Biochemist: The target is a DUF4431 domain-containing protein from Betaproteobacteria.

Target sequence: MKNLLILLLTYSLMSLSFSVHGMTPKYPYEPVTTPCHNEVTLVGEAIIGTANDKPMVRLQADLSIVETSEISECPSIPNIKVVYLKFMTEELLPSFNELLGSNISVIGSVQSGDAIDVKLVTFTATAISIIE

Starting nanobody: QVQLVETGGGLVQPGGSLKLSCAASGSTSNIEAMGWYRQAPGKQRELVATMLSNGYTYSEDSVKGRFTISRDNAKNTVYLQMNSLKPEDTAVYYCNAAVLGKTLDEYWGQGTQVTVSS

Computed backbone of the complex, before any changes:
């Protein structure tokens, strides 16, 4: 009985430690706050705009852009829920099209100018991969 | 599934003011953006001002400081306050709503004429 109680207590402590340390993924289930030109990873569903077939991500967690004094045309924009995608290389567009409707990870940045002169914010992607 | 109705257009003298309204009805719970476009004769439709669901606003450079977009969330209505109107503001003004779901879908109003003439 004494050894069984010690085993159960250690199991509970291991479970609590695991819950605290292992249950918050580093990616992309947390809101992302970033200035322009800073590389970040976004996660969401690959979708399109039906009016113009524009590639987009419906974000799983909100993106917020913060202005800095050194970057012009990069205003603060909180709680962005969807972004247009622009692709750094032409090979990314076919890769995106294969992933429509899936959850994806997108690495890239918001460029200055892209945050203020479009209907929605544009995210410039350098890499795309499927999630689950 | 979203219907948009614009009101408030008309004829004004240069330097005058107008306030446009766009009321949205139907499936309005997922509107991500609402805003105003305009089309002058012989020109393509261009974005004038937009407001995102998060409250962020954008206005085209030629109207900054003269036009203000606002909204009444209880009525699903956006407004365009147009001050210091110029002849080059003459156009049909269209309301647009972008609805976020499995795709991003856009809806348009019928348009309202704004004429700035002496």
């Amino acid at each position: 009985m004494k050894n069984l109680l010690i085993l159960l207590l250690t199991y509970s402590l291991m479970s609590l430690s695991f819950s605290v340390h292992g249950m918050t993924p580093k990616y992309p289930y947390e809101p992302v706050t970033t200035p322009c030109h800073n590389e970040v990873t976004l996660v969401g569903e690959a979708i399109i705009g039906t009016a113009n077939d524009k590639p987009m991500v419906r974000l799983q967690a909100d993106l917020s852009i913060v202005e800095t004094s050194e970057i012009s045309e990069c205003p603060s924009i909180p709680n962005i829920k969807v972004v247009y995608l622009k692709f750094m290389t032409e090979e990314l567009l076919p890769s995106f099209n294969e992933l429509l409707g899936s959850n994806i990870s997108v690495i890239g940045s918001v460029q200055s100018g892209d945050a203020i002169d479009v209907k929605l914010v544009t995210f410039t992607a350098t890499a795309i991969s499927i999630i689950e | 599934q979203v219907q948009l109705v614009e009101t408030g257009g008309g004829l004004v003298q240069p330097g005058g003011s107008l306030k446009l309204s766009c009321a949205a009805s139907g499936s309005t719970s997922n509107i991500e953006a609402m805003g105003w476009y305009r089309q002058a004769p012989g020109k393509q439709r261009e974005l004038v001002a937009t407001m995102l669901s998060n409250g962020y606003t954008y206005s085209e450079d030629s109207v900054k400081g003269r036009f203000t977009i606002s909204r009444d969330n209880a009525k699903n209505t956006v407004y365009l306050q147009m001050n210091s109107l110029k002849p080059e503001d003459t156009a049909v003004y269209y309301c647009n709503a972008a609805v976020l779901g499995k795709t991003l879908d856009e809806y348009w109003g019928q348009g309202t004429q704004v004429t700035v003439s002496s």

Structural biologist: Every structure and outcome here is a computed prediction, not a laboratory measurement.

Biochemist: The first variant is E32D+N54L+Y58S+A98G, numbering sequentially along each chain. The nanobody's Glu32 rests on target Val82, Asn54 hydrogen-bonds to the Pro78 backbone, Tyr58 lies against Ile116, and Ala98 grazes Lys119. Does this tend to improve or spoil binding?

Structural biologist: It's predicted to spoil it badly. No reliable complex emerges, so I can't single out a mutation. The starting design remains our template.

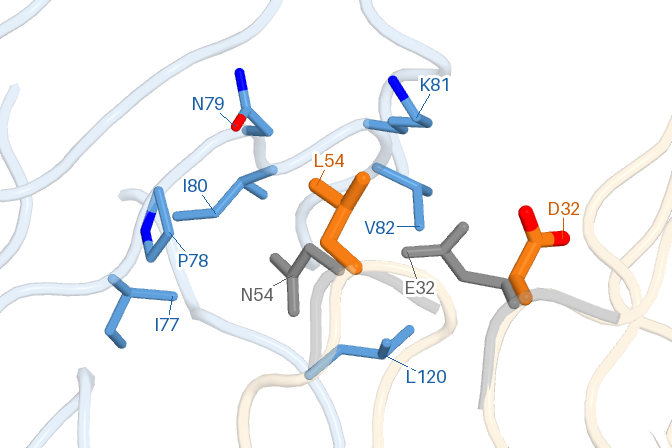
N54L and E32D overlaid on the template's pose near target Pro78 and Val82, with old side chains gray, new ones orange and target residues blue. These views use one predicted model apiece and draw its polar contacts as dashes; the description keeps to bonds found in a majority of the models.

Biochemist: Is binding lost with E32Y alone, replacing that CDR1 glutamate on target Val82?

Structural biologist: Yes, predicted binding declines. The tyrosine packs on target Lys81 and Val82 and hydrogen-bonds to the Lys81 backbone, but the nanobody's Leu104 loses a backbone bond to Ile48. In this setting the ring may cost more elsewhere than it earns.

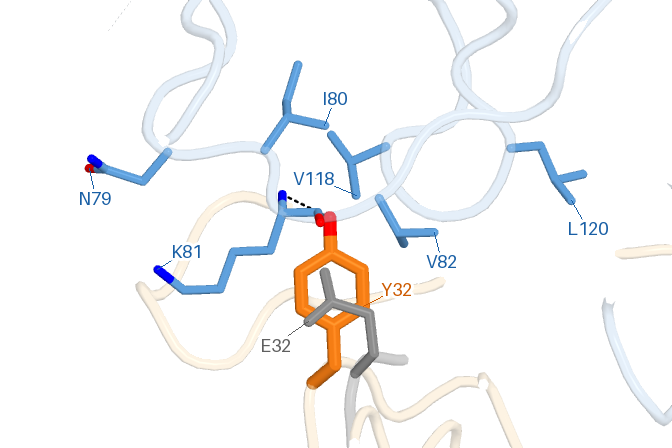
E32Y beside target Lys81 and Val82.

Biochemist: In Y56R+Y58R+N96R+D105W, the original tyrosines cover target Pro75, Ile77 and Ile116, while Asn96 hydrogen-bonds to target Lys119 and Asp105 to target Thr50. Gain, loss or no change?

Structural biologist: A large predicted loss, with no dependable pose. Three arginines near hydrophobic side chains and a lysine seem a poor match, though their effects can't be separated.

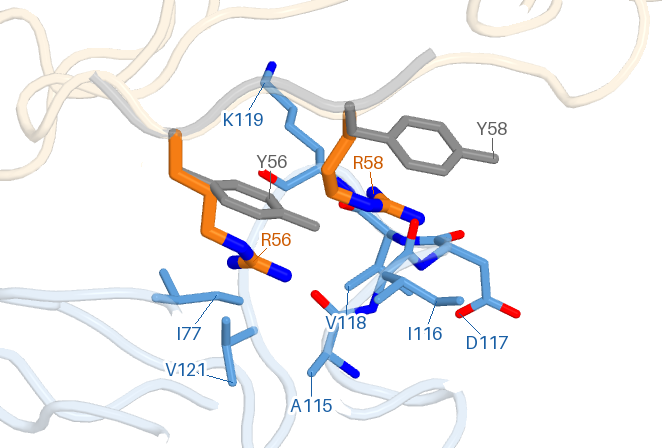
Y56R and Y58R overlaid on the template's pose near target Ile77 and Ile116.

Biochemist: In CDR3, Leu104 touches target Met56, and its backbone bonds to target Ile48 and Thr50. Does L104Y help or hurt?

Structural biologist: It's predicted to help, and becomes the template. The backbone bonds survive, and the ring reaches target Val82 and Leu120 as well as Met56. It probably covers this hydrophobic patch more fully than leucine can.

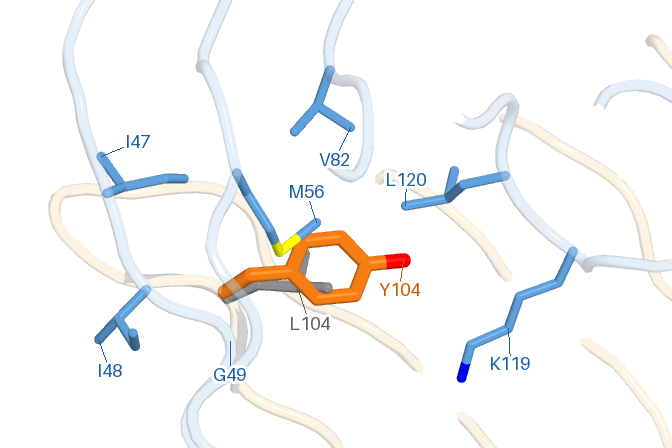
L104Y among target Met56, Val82 and Leu120.

Biochemist: In this template, CDR2's Asn54 bonds to the backbones of target Pro78 and Asn79, and leans on Asn79. Is binding lost with N54S?

Structural biologist: No, the prediction shows a gain, so we carry it forward. Serine keeps only the Pro78 bond, but the nanobody's Tyr56 now meets Pro78, Glu32 meets Lys81, and Leu47 meets Val118. A smaller side chain may let its neighbors settle against the target.

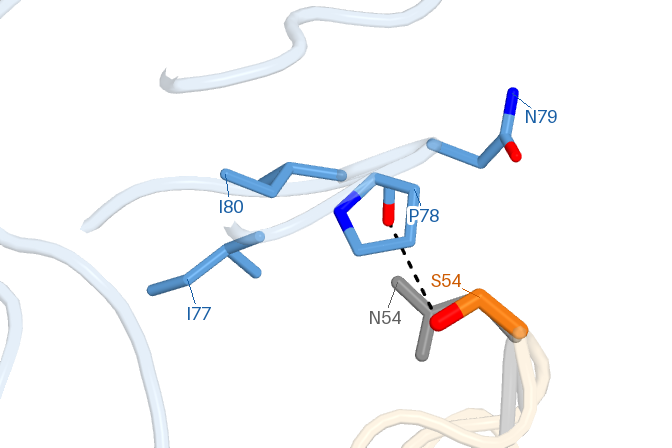
N54S beside target Pro78 and Asn79.

Biochemist: Leu52, also in CDR2, only brushes target Ile77, Lys119 and Leu120. Gain, loss or no change from L52S?

Structural biologist: A predicted loss. Serine contacts target Val118, and the nanobody's Thr50 gains a bond to Asp117, but its Leu47 leaves Val118 and Tyr104 leaves Leu120. Here, that lost hydrophobic packing may outweigh the additions.

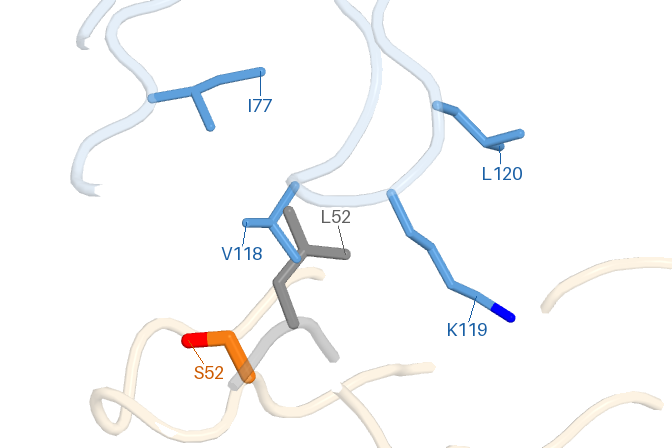
L52S near target Val118 and Lys119.

Biochemist: Take T50S+S54A+K102R+D105N. The nanobody's Thr50 sits against target Lys119, Ser54 bonds to Pro78, Lys102 skims Ile47, and Asp105 bonds to the target's own Thr50. Better or worse binding?

Structural biologist: Much worse in the prediction, with no convincing placement. Each mutation is modest, but alanine can't make serine's side-chain hydrogen bond, and small costs may add up.

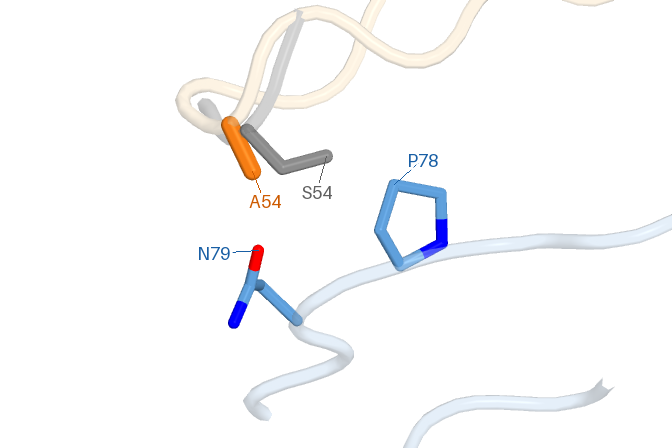
S54A overlaid on the template's pose near target Pro78 and Asn79.

Biochemist: T50Y+Y56M+T103W+E106D changes the nanobody's Thr50 on target Lys119, Tyr56 on Ile77 and Pro78, Thr103 on target Thr50, and Glu106, which salt-bridges to Lys119. Is binding lost?

Structural biologist: Yes, it's expected to fall sharply, and the pose is uncertain. The two bulky rings might crowd the interface, but no contacts are available to confirm that.

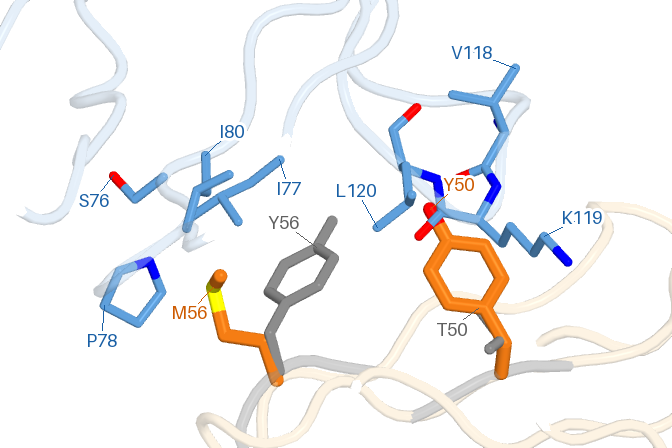
Y56M and T50Y overlaid on the template's pose near target Ile77, Pro78 and Lys119.

Biochemist: What about S54N+Y56S+Y58I+L100W? Ser54 and Tyr56 hold the target's Pro78 loop, Tyr58 covers Ile116 and Asp117, and CDR3's Leu100 fits against target Arg58, Lys81 and Val82. Gain, loss or no change?

Structural biologist: A heavy predicted loss, again without a trustworthy complex. It removes both CDR2 rings and reverses the helpful N54S, so several causes are plausible.

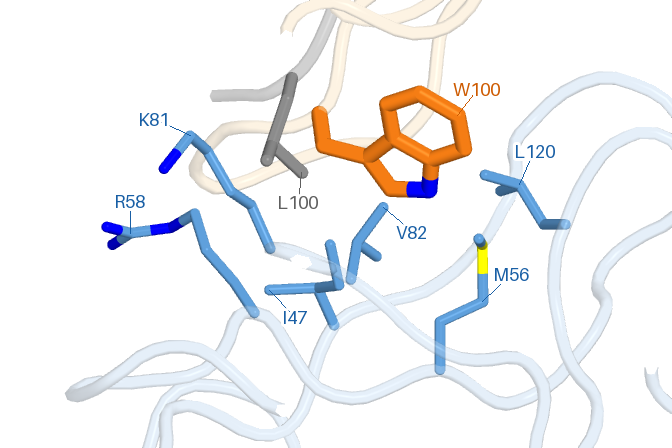
L100W overlaid on the template's pose near target Arg58, Lys81 and Val82.

Biochemist: CDR3's Lys102 hardly reaches target Ile47. Does K102Y tend to improve or spoil binding?

Structural biologist: It's predicted to spoil it. The ring only skims target Glu45 and Ile47, while the nanobody's Tyr56 and Tyr58 pick up Val118 and Leu47 loses it. Those shifts don't clearly explain the decline.

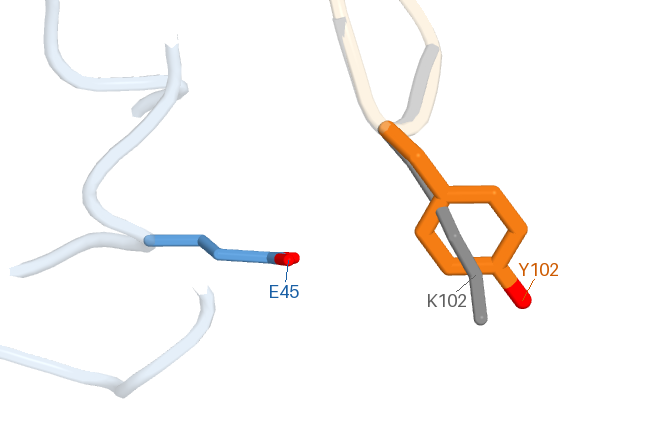
K102Y near target Glu45.

Biochemist: Next is S29D+E32Y+T50D+L52S. The nanobody's Ser29 has no stable partner, Glu32 rests on target Lys81, Thr50 rests on Lys119, and Leu52 has only glancing contacts. Is binding lost?

Structural biologist: No, it's predicted to strengthen, and this becomes the template. Asp50 forms a salt bridge with target Lys119, despite lying near the like-charged Asp117. Tyr32 bonds to the Lys81 and Val118 backbones and packs on both residues, plus Val82 and Lys119. Ser52 touches Val118, and Asp29 still has no steady partner.

E32Y and L52S each fared worse alone, so context matters. Perhaps the small serine makes room for the ring while the aspartate holds Lys119, but no single mutation can take the credit.

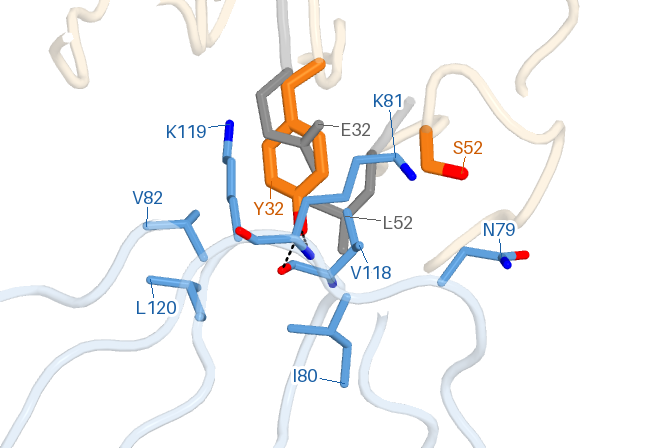
E32Y and L52S near target Lys81, Val82, Val118 and Lys119.

Biochemist: Tyr32 now spans the target's Lys81 and Val118 segments. Gain, loss or no change from Y32Q?

Structural biologist: A large predicted loss. Glutamine makes neither backbone bond and only grazes the four target residues the tyrosine packed against. This template seems to depend on the ring's reach and broad surface.

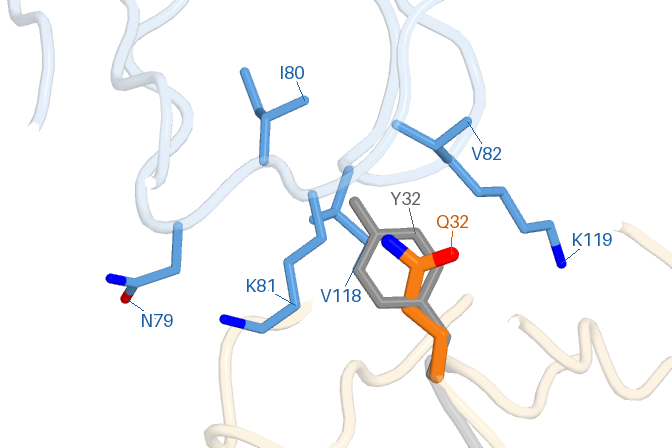
Y32Q near target Lys81, Val82, Val118 and Lys119.

Biochemist: Does Y58D help or hurt, given that the nanobody's Tyr58 lies on target Ile116 and Asp117?

Structural biologist: It's predicted to hurt badly. Aspartate scarcely reaches that loop, and the nanobody's Asp50 loses its salt bridge to Lys119. A short acid likely covers Ile116 poorly and adds negative charge near Asp117.

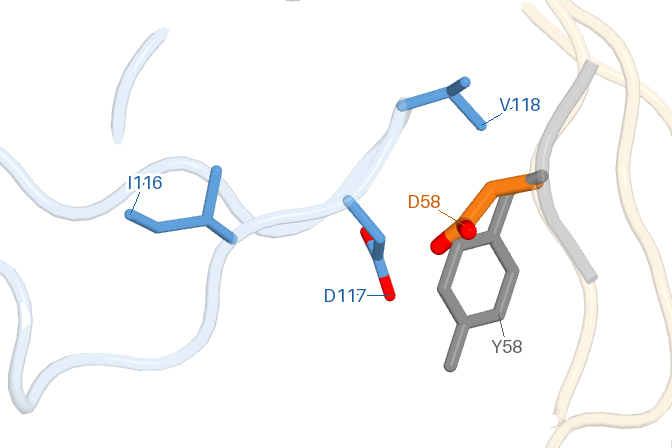
Y58D beside target Ile116, Asp117 and Val118.

Biochemist: In S54T+Y58N+Y104I+D105H, the outgoing Ser54 touches target Asn79, Tyr58 covers Ile116 and Asp117, Tyr104 packs on Met56 and Val82, and both Tyr104 and Asp105 bond to target Thr50. Is binding lost?

Structural biologist: Yes, modelled binding drops steeply, with no credible pose. Losing two aromatic contacts is a reasonable suspect, though all four mutations arrive together.

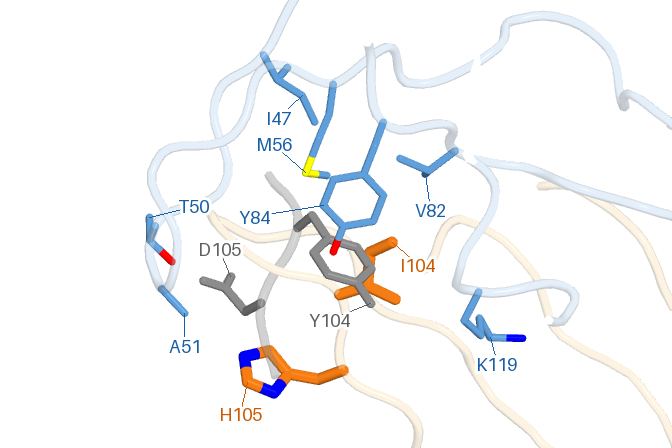
Y104I and D105H near target Thr50, Met56 and Val82.

Biochemist: The nanobody's Tyr56 lies across target Ile77 and Pro78. Gain, loss or no change from Y56I?

Structural biologist: A predicted loss. Isoleucine retains only Pro78, and the nanobody's Ser54 slips off Asn79. Being hydrophobic apparently isn't enough, since a flat ring spans more of this loop.

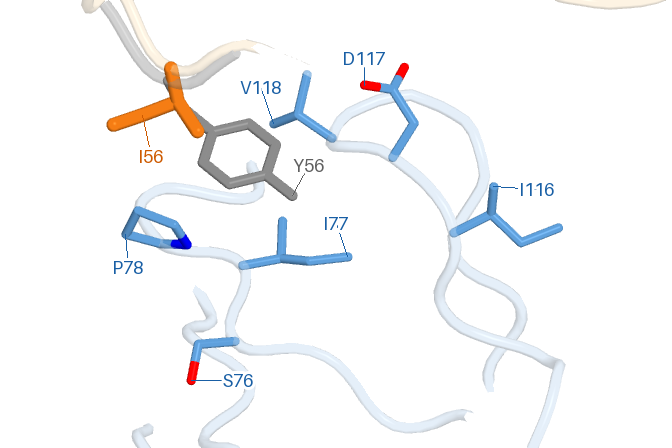
Y56I beside target Ile77 and Pro78.

Biochemist: The nanobody's Asp50 salt-bridges to target Lys119 and presses against Asp117. Does D50Y improve or spoil binding?

Structural biologist: It's predicted to spoil it. Tyrosine still packs on Lys119, and the nanobody's Glu106 forms a salt bridge there instead. Even so, the pairing from position 50 seems worth more than relief from Asp117's repulsion.

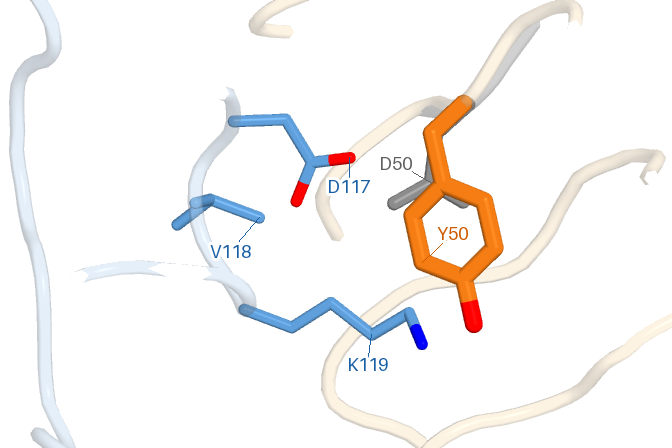
D50Y beside target Asp117 and Lys119.

Biochemist: CDR1's Ala33 is only just within reach of target Val118 and Lys119. Is binding lost with A33L?

Structural biologist: Yes, predicted binding declines greatly. Leucine packs on both, but the nanobody's Asp50 loses its Asp117 and Lys119 contacts, salt bridge included. Glu106 again pairs with the lysine, apparently without compensating. The added bulk probably displaces Lys119 from its better partner.

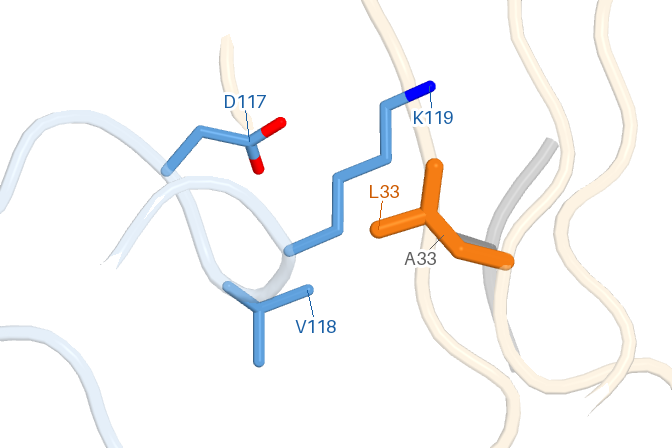
A33L beside target Val118 and Lys119.

Biochemist: The nanobody's Leu100 nestles against target Arg58, Lys81 and Val82. Gain, loss or no change from L100W alone?

Structural biologist: A large predicted loss. Tryptophan keeps Arg58 and Lys81 and adds a bond to the Lys81 backbone, but it gives up Val82. The nanobody's Tyr32 also loses Val82, and Tyr104 loses a bond to target Thr50. The ring is probably too big for this shared site.

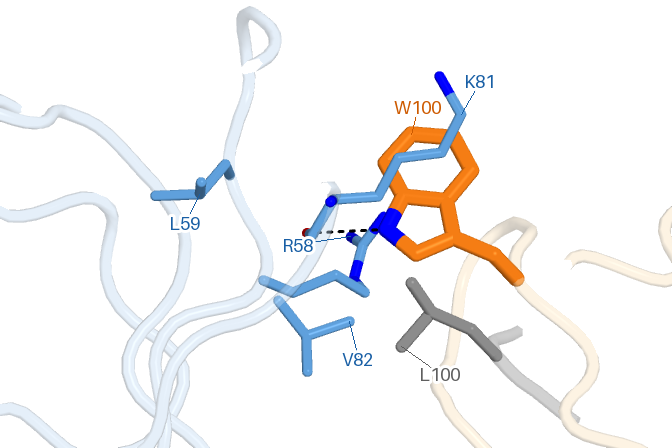
L100W near target Arg58, Lys81 and Val82.

Biochemist: Which design comes out best overall?

Structural biologist: The one carrying S29D+E32Y+T50D+L52S+N54S+L104Y. Its modelled interface is confident, and it's predicted to bind far better than the starting nanobody.

Final sequence: QVQLVETGGGLVQPGGSLKLSCAASGSTDNIYAMGWYRQAPGKQRELVADMSSSGYTYSEDSVKGRFTISRDNAKNTVYLQMNSLKPEDTAVYYCNAAVLGKTYDEYWGQGTQVTVSS

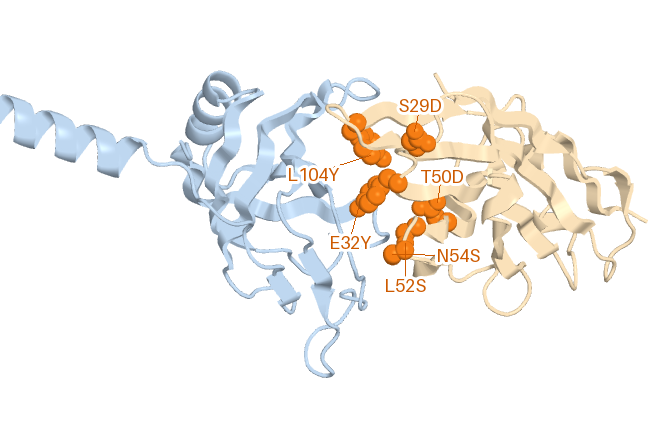
The final complex, with the target pale blue, the nanobody pale orange and side chains that differ from the start as orange spheres.

Biochemist: So what does this target want from a binder?

Structural biologist: The predictions favor aromatic cover on its hydrophobic patches. The nanobody's Tyr104 lies on target Met56 and Val82, Tyr56 on Ile77 and Pro78, and Tyr58 on Ile116. Tyr32 bridges target Lys81 and Val118, though it pays off only alongside the mutations that accompany it, which include Asp50 and Ser52.

They also favor polar partners for target Lys119: an acid at nanobody position 50, with hydrogen bonds from Tyr37 and Asn96. CDR3 holds target Thr50 through Asp105 and the Tyr104 backbone, and target Arg58 through the Gly101 backbone. Positions 33 and 54 do best small, and position 100 suits leucine.

The predictions argue against replacing those tyrosines with smaller side chains, putting an acid at nanobody position 58, or adding bulk at 33 or 100. A new contact is a poor trade when it disturbs the arrangement around target Val82 or Lys119.